# A nanobody against a YXWGXW repeat protein from Filimonas lacunae

The starting design is a 120-residue nanobody that meets its target, a YXWGXW repeat-containing protein from Filimonas lacunae, mainly through CDR2 and CDR3. Every effect on binding described here is a computed judgement of a predicted structure, with nothing measured.

Target sequence: MKTLWKSLTMMSIGALLLSSCASEVAVTEQPMAPVVVQTAPPYPGAVWIGGEWHPRGRQYYYVQPHYVRPRPSRTWQQGYWRSTPRGHVWQRGHWR

Starting nanobody: QVQLQESGGGLVQPGGSLRLSCAASGLTSDKYHMSWYRQAPGKERELVATTDEDGRFTQYADSVKGRFTISRDNAKNTVSLQMNSLKPEDTAVYYCNLLEKVRGDYESYWGQGTQVTVSS

Numbering runs sequentially along each chain and follows no antibody scheme. In CDR2, Asp52, Glu53 and Asp54 form salt bridges with target Arg69, while Phe57 and Gln59 meet the target loop from Thr39 to Tyr43. CDR3 lies along the target's strands, touching His54, Tyr61, Val63, His66 and Val68, and reaches target Gln64 and Arg92. All replacements are in the nanobody, and each trial is compared with the parent sequence, the best design up to that point.

## The CDR2 acids and the CDR3 loop

Trial 1 combines Asp52Phe, Gly104Trp and Asp105Gln. Asp52 pairs with target Arg69, Gly104 has no stable contact, and Asp105 rests on target His54 and pairs with target Arg92. The set is predicted to weaken binding greatly. No reliable binding mode emerges. Losing acidic partners for both arginines may contribute, but the replacements cannot be judged separately here.

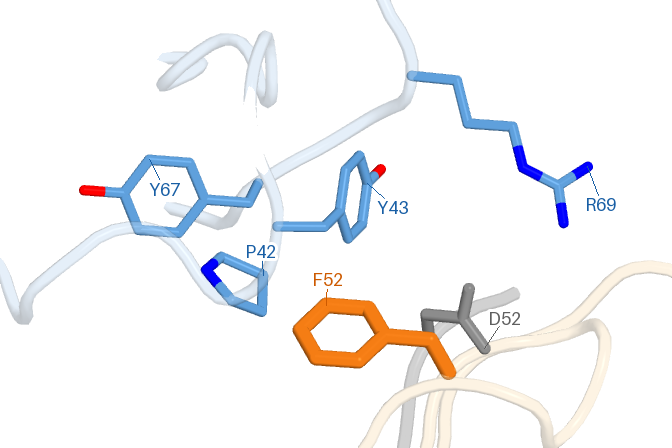
Asp52Phe overlaid on the parent's pose near target Pro42, Tyr43, Tyr67 and Arg69, with the old side chain gray, the new one orange and target residues blue. Here and below, any dashes link polar atoms that lie close in one sampled model; the description keeps to bonds found in a majority of the models.

Trial 2 makes Asp52Pro, Leu99Ile and Ser108Leu. Asp52 pairs with target Arg69, Leu99 lies against target Gln64 and His66, and Ser108 touches target Val63 and hydrogen-bonds to Gln64. Binding is predicted to weaken sharply, and the placement becomes uncertain. Leucine cannot supply serine's side-chain hydrogen bond, and proline could distort CDR2.

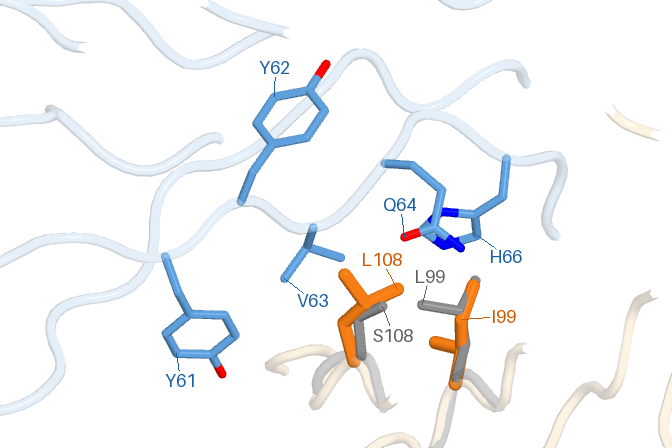
Leu99Ile and Ser108Leu overlaid on the parent's pose near target Val63, Gln64 and His66.

Trial 3 brings together Asp54Trp, Leu99His and Tyr106Leu. Asp54 pairs with target Arg69, and Leu99 touches target Gln64 and His66. Tyr106 lies on target His66 and Val68, with a backbone hydrogen bond to target His54. This variant is predicted to weaken binding severely. It has no dependable fit, perhaps because it gives up a salt bridge and an aromatic surface together.

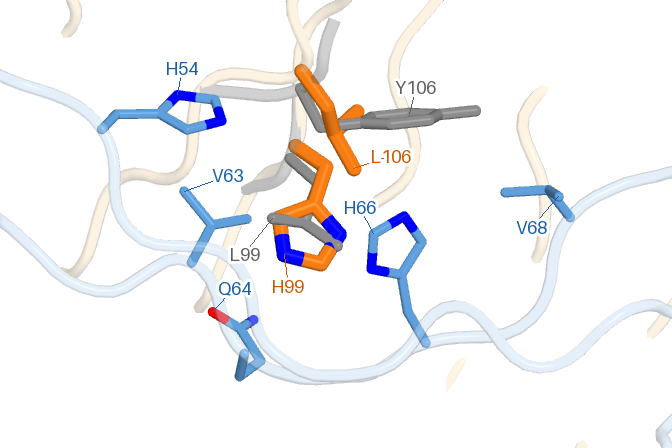
Tyr106Leu and Leu99His overlaid on the parent's pose near target His54, Gln64, His66 and Val68.

Trial 4 makes Asp52Phe and Gly104Trp, changing an acid paired with target Arg69 and a glycine with no lasting contact. The pair is predicted to strengthen binding and becomes the parent sequence. Phe52 settles against target Pro42 and Tyr43, Trp104 lies on target Arg71, and the binder's Lys101 no longer sits near that arginine's like charge. Aromatic rings suit proline, tyrosine and arginine surfaces, so either could help. Trial 1 differs only by Asp105Gln, which is therefore costly in that setting.

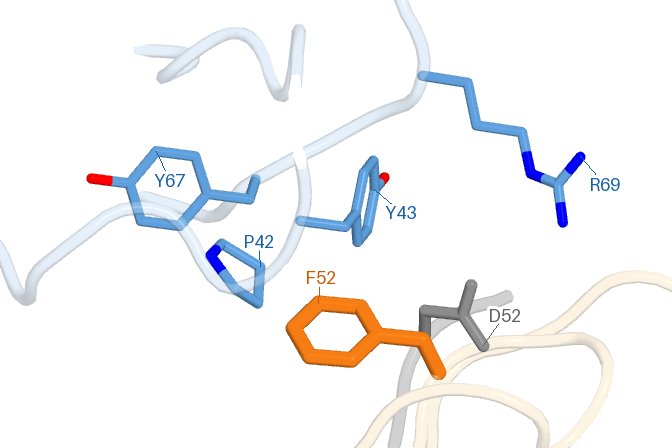
Asp52Phe near target Pro42, Tyr43, Tyr67 and Arg69.

## CDR3 and the target's arginines

Trial 5 introduces Asp54Glu, Asp105Gln and Glu107Ile. Asp54 and Asp105 pair with target Arg69 and Arg92 respectively, and Glu107 hydrogen-bonds to target His54 and Tyr61. The combination is predicted to weaken binding greatly, leaving no trustworthy arrangement. Isoleucine cannot make glutamate's side-chain hydrogen bonds, and removing negative charge from CDR3 may be unfavorable beside this arginine-rich surface.

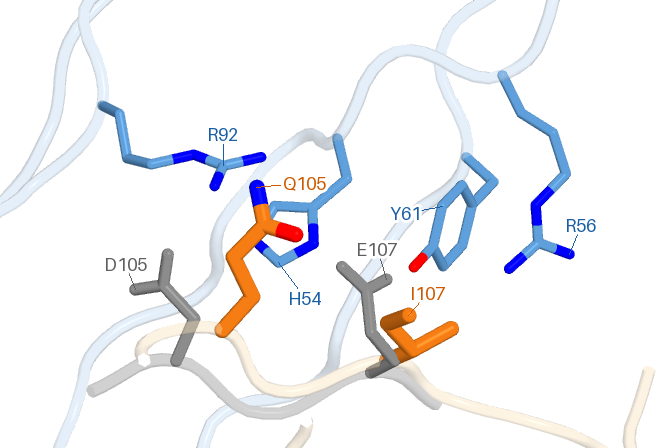
Glu107Ile and Asp105Gln overlaid on the parent's pose near target His54, Arg56, Tyr61 and Arg92.

Trial 6 pairs Tyr106Phe with Tyr109Arg. Tyr106 rests on target His66 and Val68, while Tyr109 only grazes target Arg56. A large weakening of binding is predicted. The complex is too uncertain to read, so the lost hydroxyl at 106 and the added positive charge near a target arginine both remain possible causes.

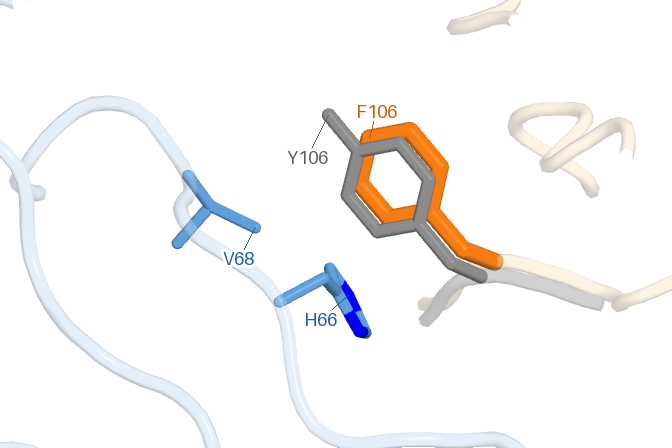
Tyr106Phe overlaid on the parent's pose near target His66 and Val68.

Trial 7 is Arg103Asp alone, at a position with no consistent target contact. It is predicted to leave binding about the same, and the parent sequence stays. The aspartate finds no partner either, which probably explains why reversing the charge matters so little.

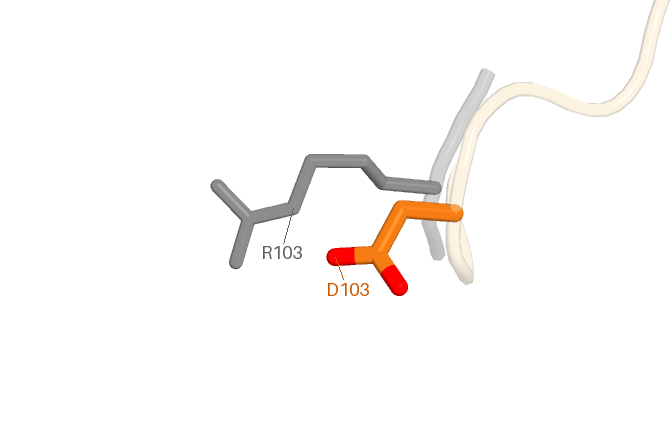
Arg103Asp, with no target residue close enough to be drawn.

Trial 8 combines Lys101Asp, Arg103Asp and Asp105Gln. Neither Lys101 nor Arg103 holds a steady contact, while Asp105 lies against target Arg92 in a salt bridge. Together they are predicted to strengthen binding, and all are carried forward. Asp101 now pairs with target Arg69, and Gln105 hydrogen-bonds to target Arg92. The binder's Asp54 and Arg56 leave Arg69, removing an attraction and a repulsion, while its Lys31 moves against Arg69 and Trp104 extends over target Arg69 and Pro70. The new acids may offset the charge lost at 105, which would explain why glutamine is accepted here, but no single replacement can be credited.

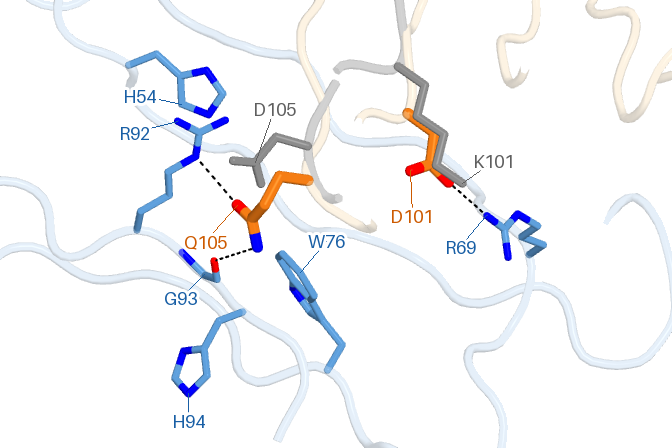
Asp105Gln and Lys101Asp near target His54, Arg69, Trp76 and Arg92.

Trial 9 makes Trp104Tyr. The tryptophan covers target Arg69, Pro70, Arg71, Pro72 and Trp95, and its backbone hydrogen-bonds to Trp95. The replacement is predicted to weaken binding substantially. Tyrosine keeps the backbone bond and adds a hydrogen bond to Arg69, but no longer lies against Pro70 or Trp95. The binder's Tyr106 also loses Trp95, and Lys31 loses its packing on Arg69. The larger indole ring probably fills this site and steadies its neighbors in a way tyrosine cannot.

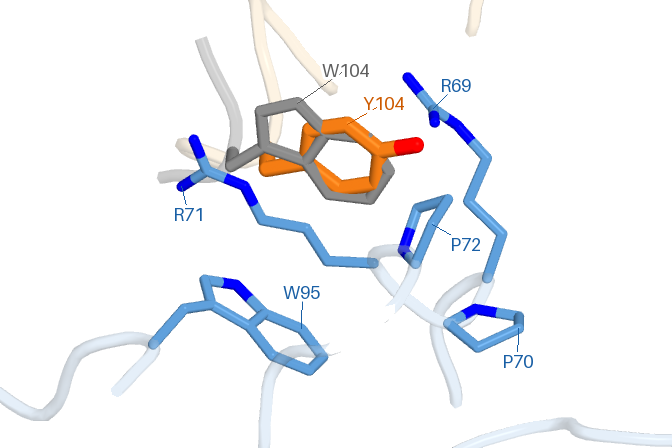
Trp104Tyr among target Arg69, Pro70, Arg71, Pro72 and Trp95.

## Around the target's proline loop and Tyr67

Trial 10 makes Phe57Tyr, Gln59Asn and Asn97Arg. Phe57 touches target Tyr43, Gln59 hydrogen-bonds to target Thr39 and the Ala40 backbone, and Asn97 hydrogen-bonds to target Gln64. Binding is predicted to weaken greatly, with no credible docking. Asparagine may be too short to reach the loop, or arginine too bulky beside Gln64.

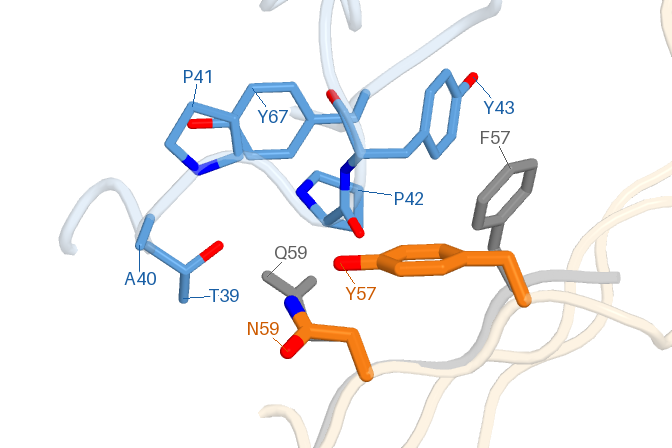
Gln59Asn and Phe57Tyr overlaid on the parent's pose near target Thr39, Ala40, Pro42 and Tyr43.

Trial 11 is His33Ser in CDR1, where the histidine only brushes target His66 and Tyr67. It is predicted to strengthen binding and joins the parent sequence. Serine makes no stable contact, and the binder's Glu107 loses a salt bridge with target Arg92. The contacts do not explain the gain, although a smaller residue might relieve crowding.

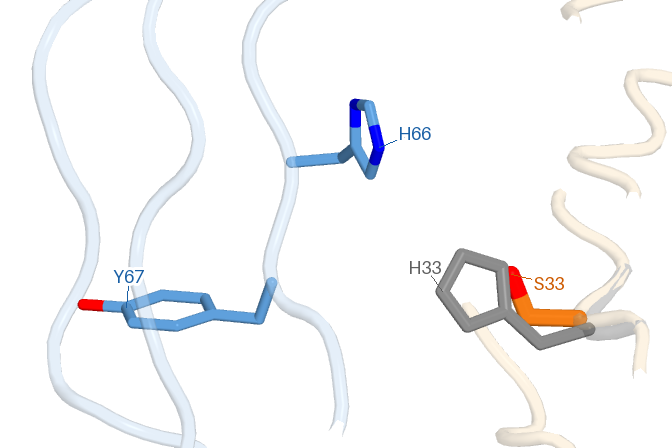
His33Ser near target His66 and Tyr67.

Trial 12 makes Phe52Tyr, where the ring lies against target Pro42 and Tyr43. Predicted binding is essentially unchanged, so phenylalanine stays. Tyrosine keeps that packing and reaches target Tyr67, while the binder's Glu53 gains packing and a hydrogen bond with Tyr43. The site seems to have room for a hydroxyl without rewarding it.

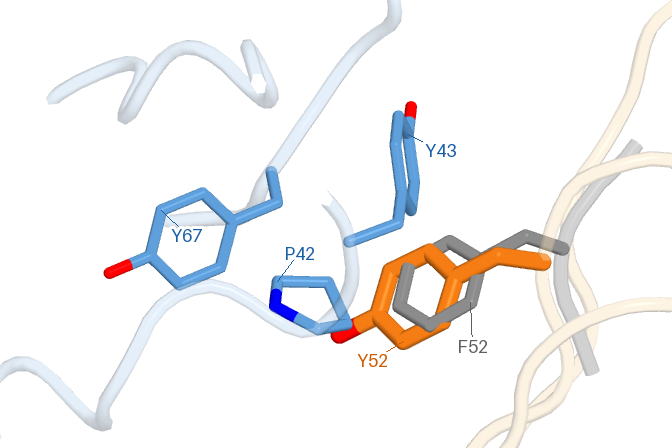
Phe52Tyr near target Pro42, Tyr43 and Tyr67.

## The target's strands and Tyr43

Trial 13 combines Leu99Ser, Tyr106Leu and Ser108Met. Leu99 touches target His66, and Ser108 meets target Val63 and Gln64. Tyr106 now sits among target Ile49, Val68, Trp76 and Trp95, hydrogen-bonding to Trp95 and, through a backbone bond, to target Arg92. The set is predicted to weaken binding heavily. No well-defined complex results, plausibly because leucine underfills the tyrosine's pocket while the other replacements disturb contacts along the strand.

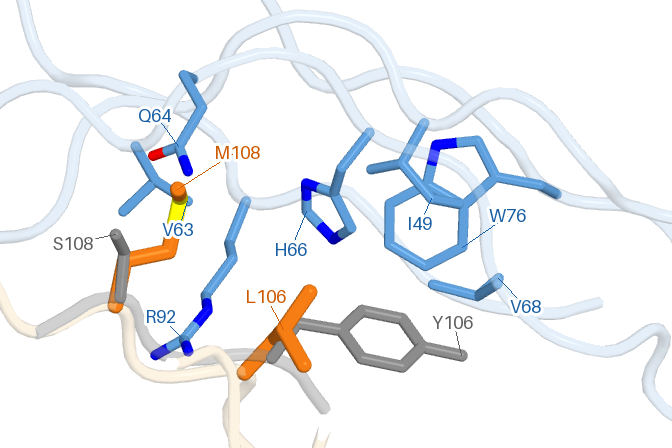
Tyr106Leu and Ser108Met overlaid on the parent's pose near target Ile49, Val63, Gln64, Val68 and Trp76.

Trial 14 pairs Phe57Lys with Ser108Asn. Phe57 rests on target Tyr43, and Ser108 touches target Val63 and hydrogen-bonds to target Gln64. The prediction is for much weaker binding, without a reliable orientation. Lysine offers no ring to Tyr43, and asparagine may be too large for the serine's place.

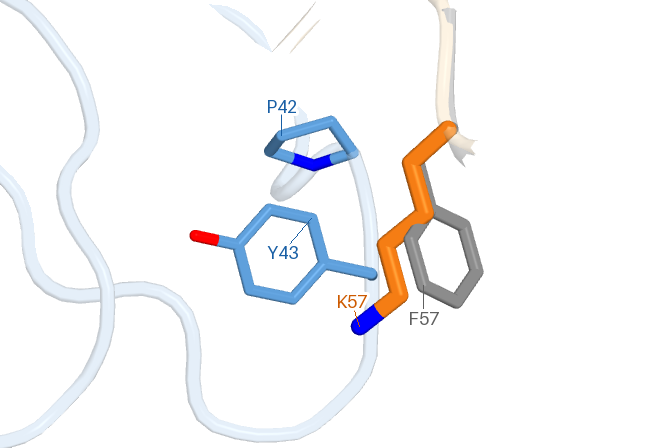
Phe57Lys overlaid on the parent's pose near target Pro42 and Tyr43.

Trial 15 makes Phe57Glu, Gln59Tyr and Tyr106Arg. Phe57 and Gln59 hold the target loop at Thr39, Ala40, Pro42 and Tyr43, and Tyr106 occupies the pocket by target Trp76 and Trp95. These replacements are predicted to weaken binding greatly. The placement is again unresolved, possibly because charges replace rings at largely nonpolar sites.

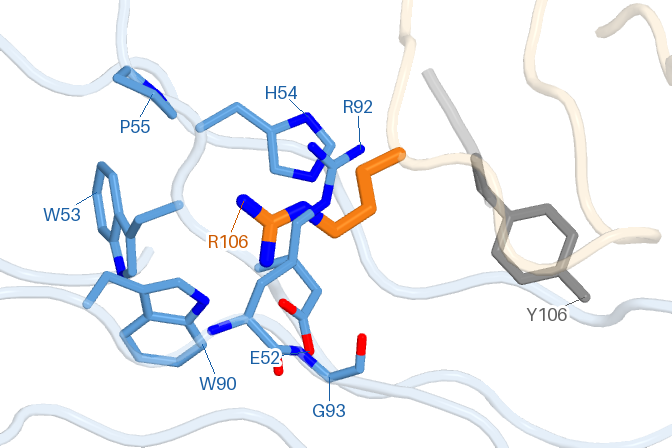
Tyr106Arg overlaid on the parent's pose near target Trp53, His54, Trp90 and Arg92.

Trial 16 is Phe52Leu, changing the ring that meets target Pro42 and Tyr43. It is predicted to make little difference to binding, and the parent sequence is kept. Leucine touches only Pro42, while the binder's Glu53 picks up Tyr43 through packing and a hydrogen bond. An aromatic ring appears to be optional here.

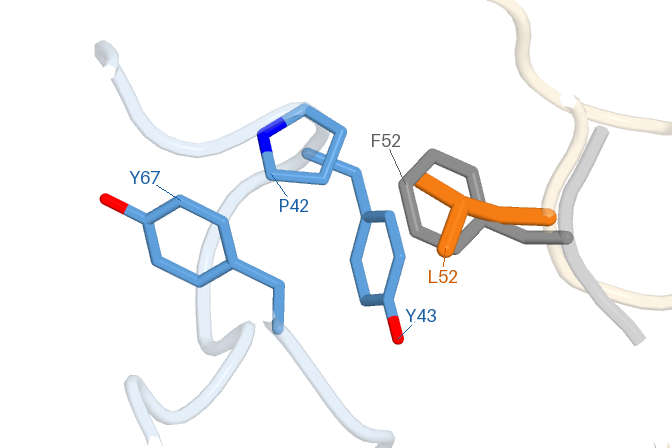
Phe52Leu near target Pro42, Tyr43 and Tyr67.

## What the predictions favor at this interface

The best design overall comes from trial 11 and carries His33Ser, Asp52Phe, Lys101Asp, Arg103Asp, Gly104Trp and Asp105Gln. It is predicted to bind far more strongly than the start, and its interface is modelled with confidence.

Final nanobody: QVQLQESGGGLVQPGGSLRLSCAASGLTSDKYSMSWYRQAPGKERELVATTFEDGRFTQYADSVKGRFTISRDNAKNTVSLQMNSLKPEDTAVYYCNLLEDVDWQYESYWGQGTQVTVSS

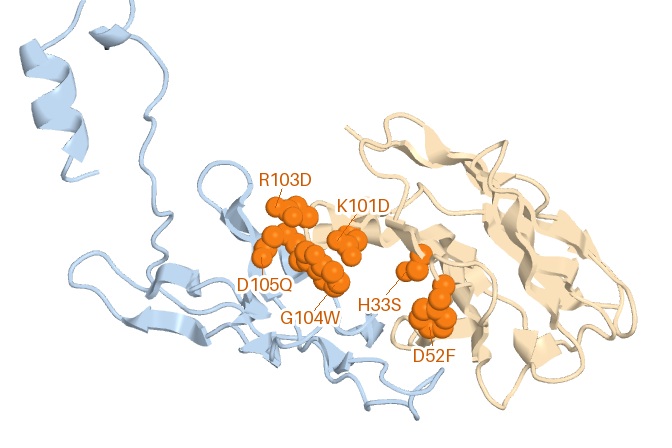
The final complex, with the target pale blue, the binder pale orange and side chains that differ from the start as orange spheres.

The predictions favor large aromatic residues in CDR3. Tryptophan at 104 spans target Arg69 to Pro72 and Trp95, and even tyrosine is a poor substitute. Tyr106 fills the neighboring pocket of target Ile49, Val68, Trp76 and Trp95. In CDR2, position 52 accepts phenylalanine, tyrosine or leucine against target Pro42.

Acids at binder positions 53 and 101 suit target Arg69, while the charge at 103 matters little by itself. Glutamine at 105 fares well only alongside the acids at 101 and 103. At 33, serine is favored over histidine.

The rest of the interface rests on Phe57 and Gln59 at the target's proline loop, Tyr37, Asn97 and Ser108 at target Gln64, Leu99 at target His66, and Glu107 at target His54 and Tyr61. Every variant that changes 57, 59, 97, 99, 106, 107 or 108 is predicted to bind far more weakly, though always with other replacements present, so individual needs remain uncertain. The predictions favor keeping these residues, and avoiding smaller rings at 104, charges in place of the aromatic contacts, and uncompensated loss of negative charge from CDR3.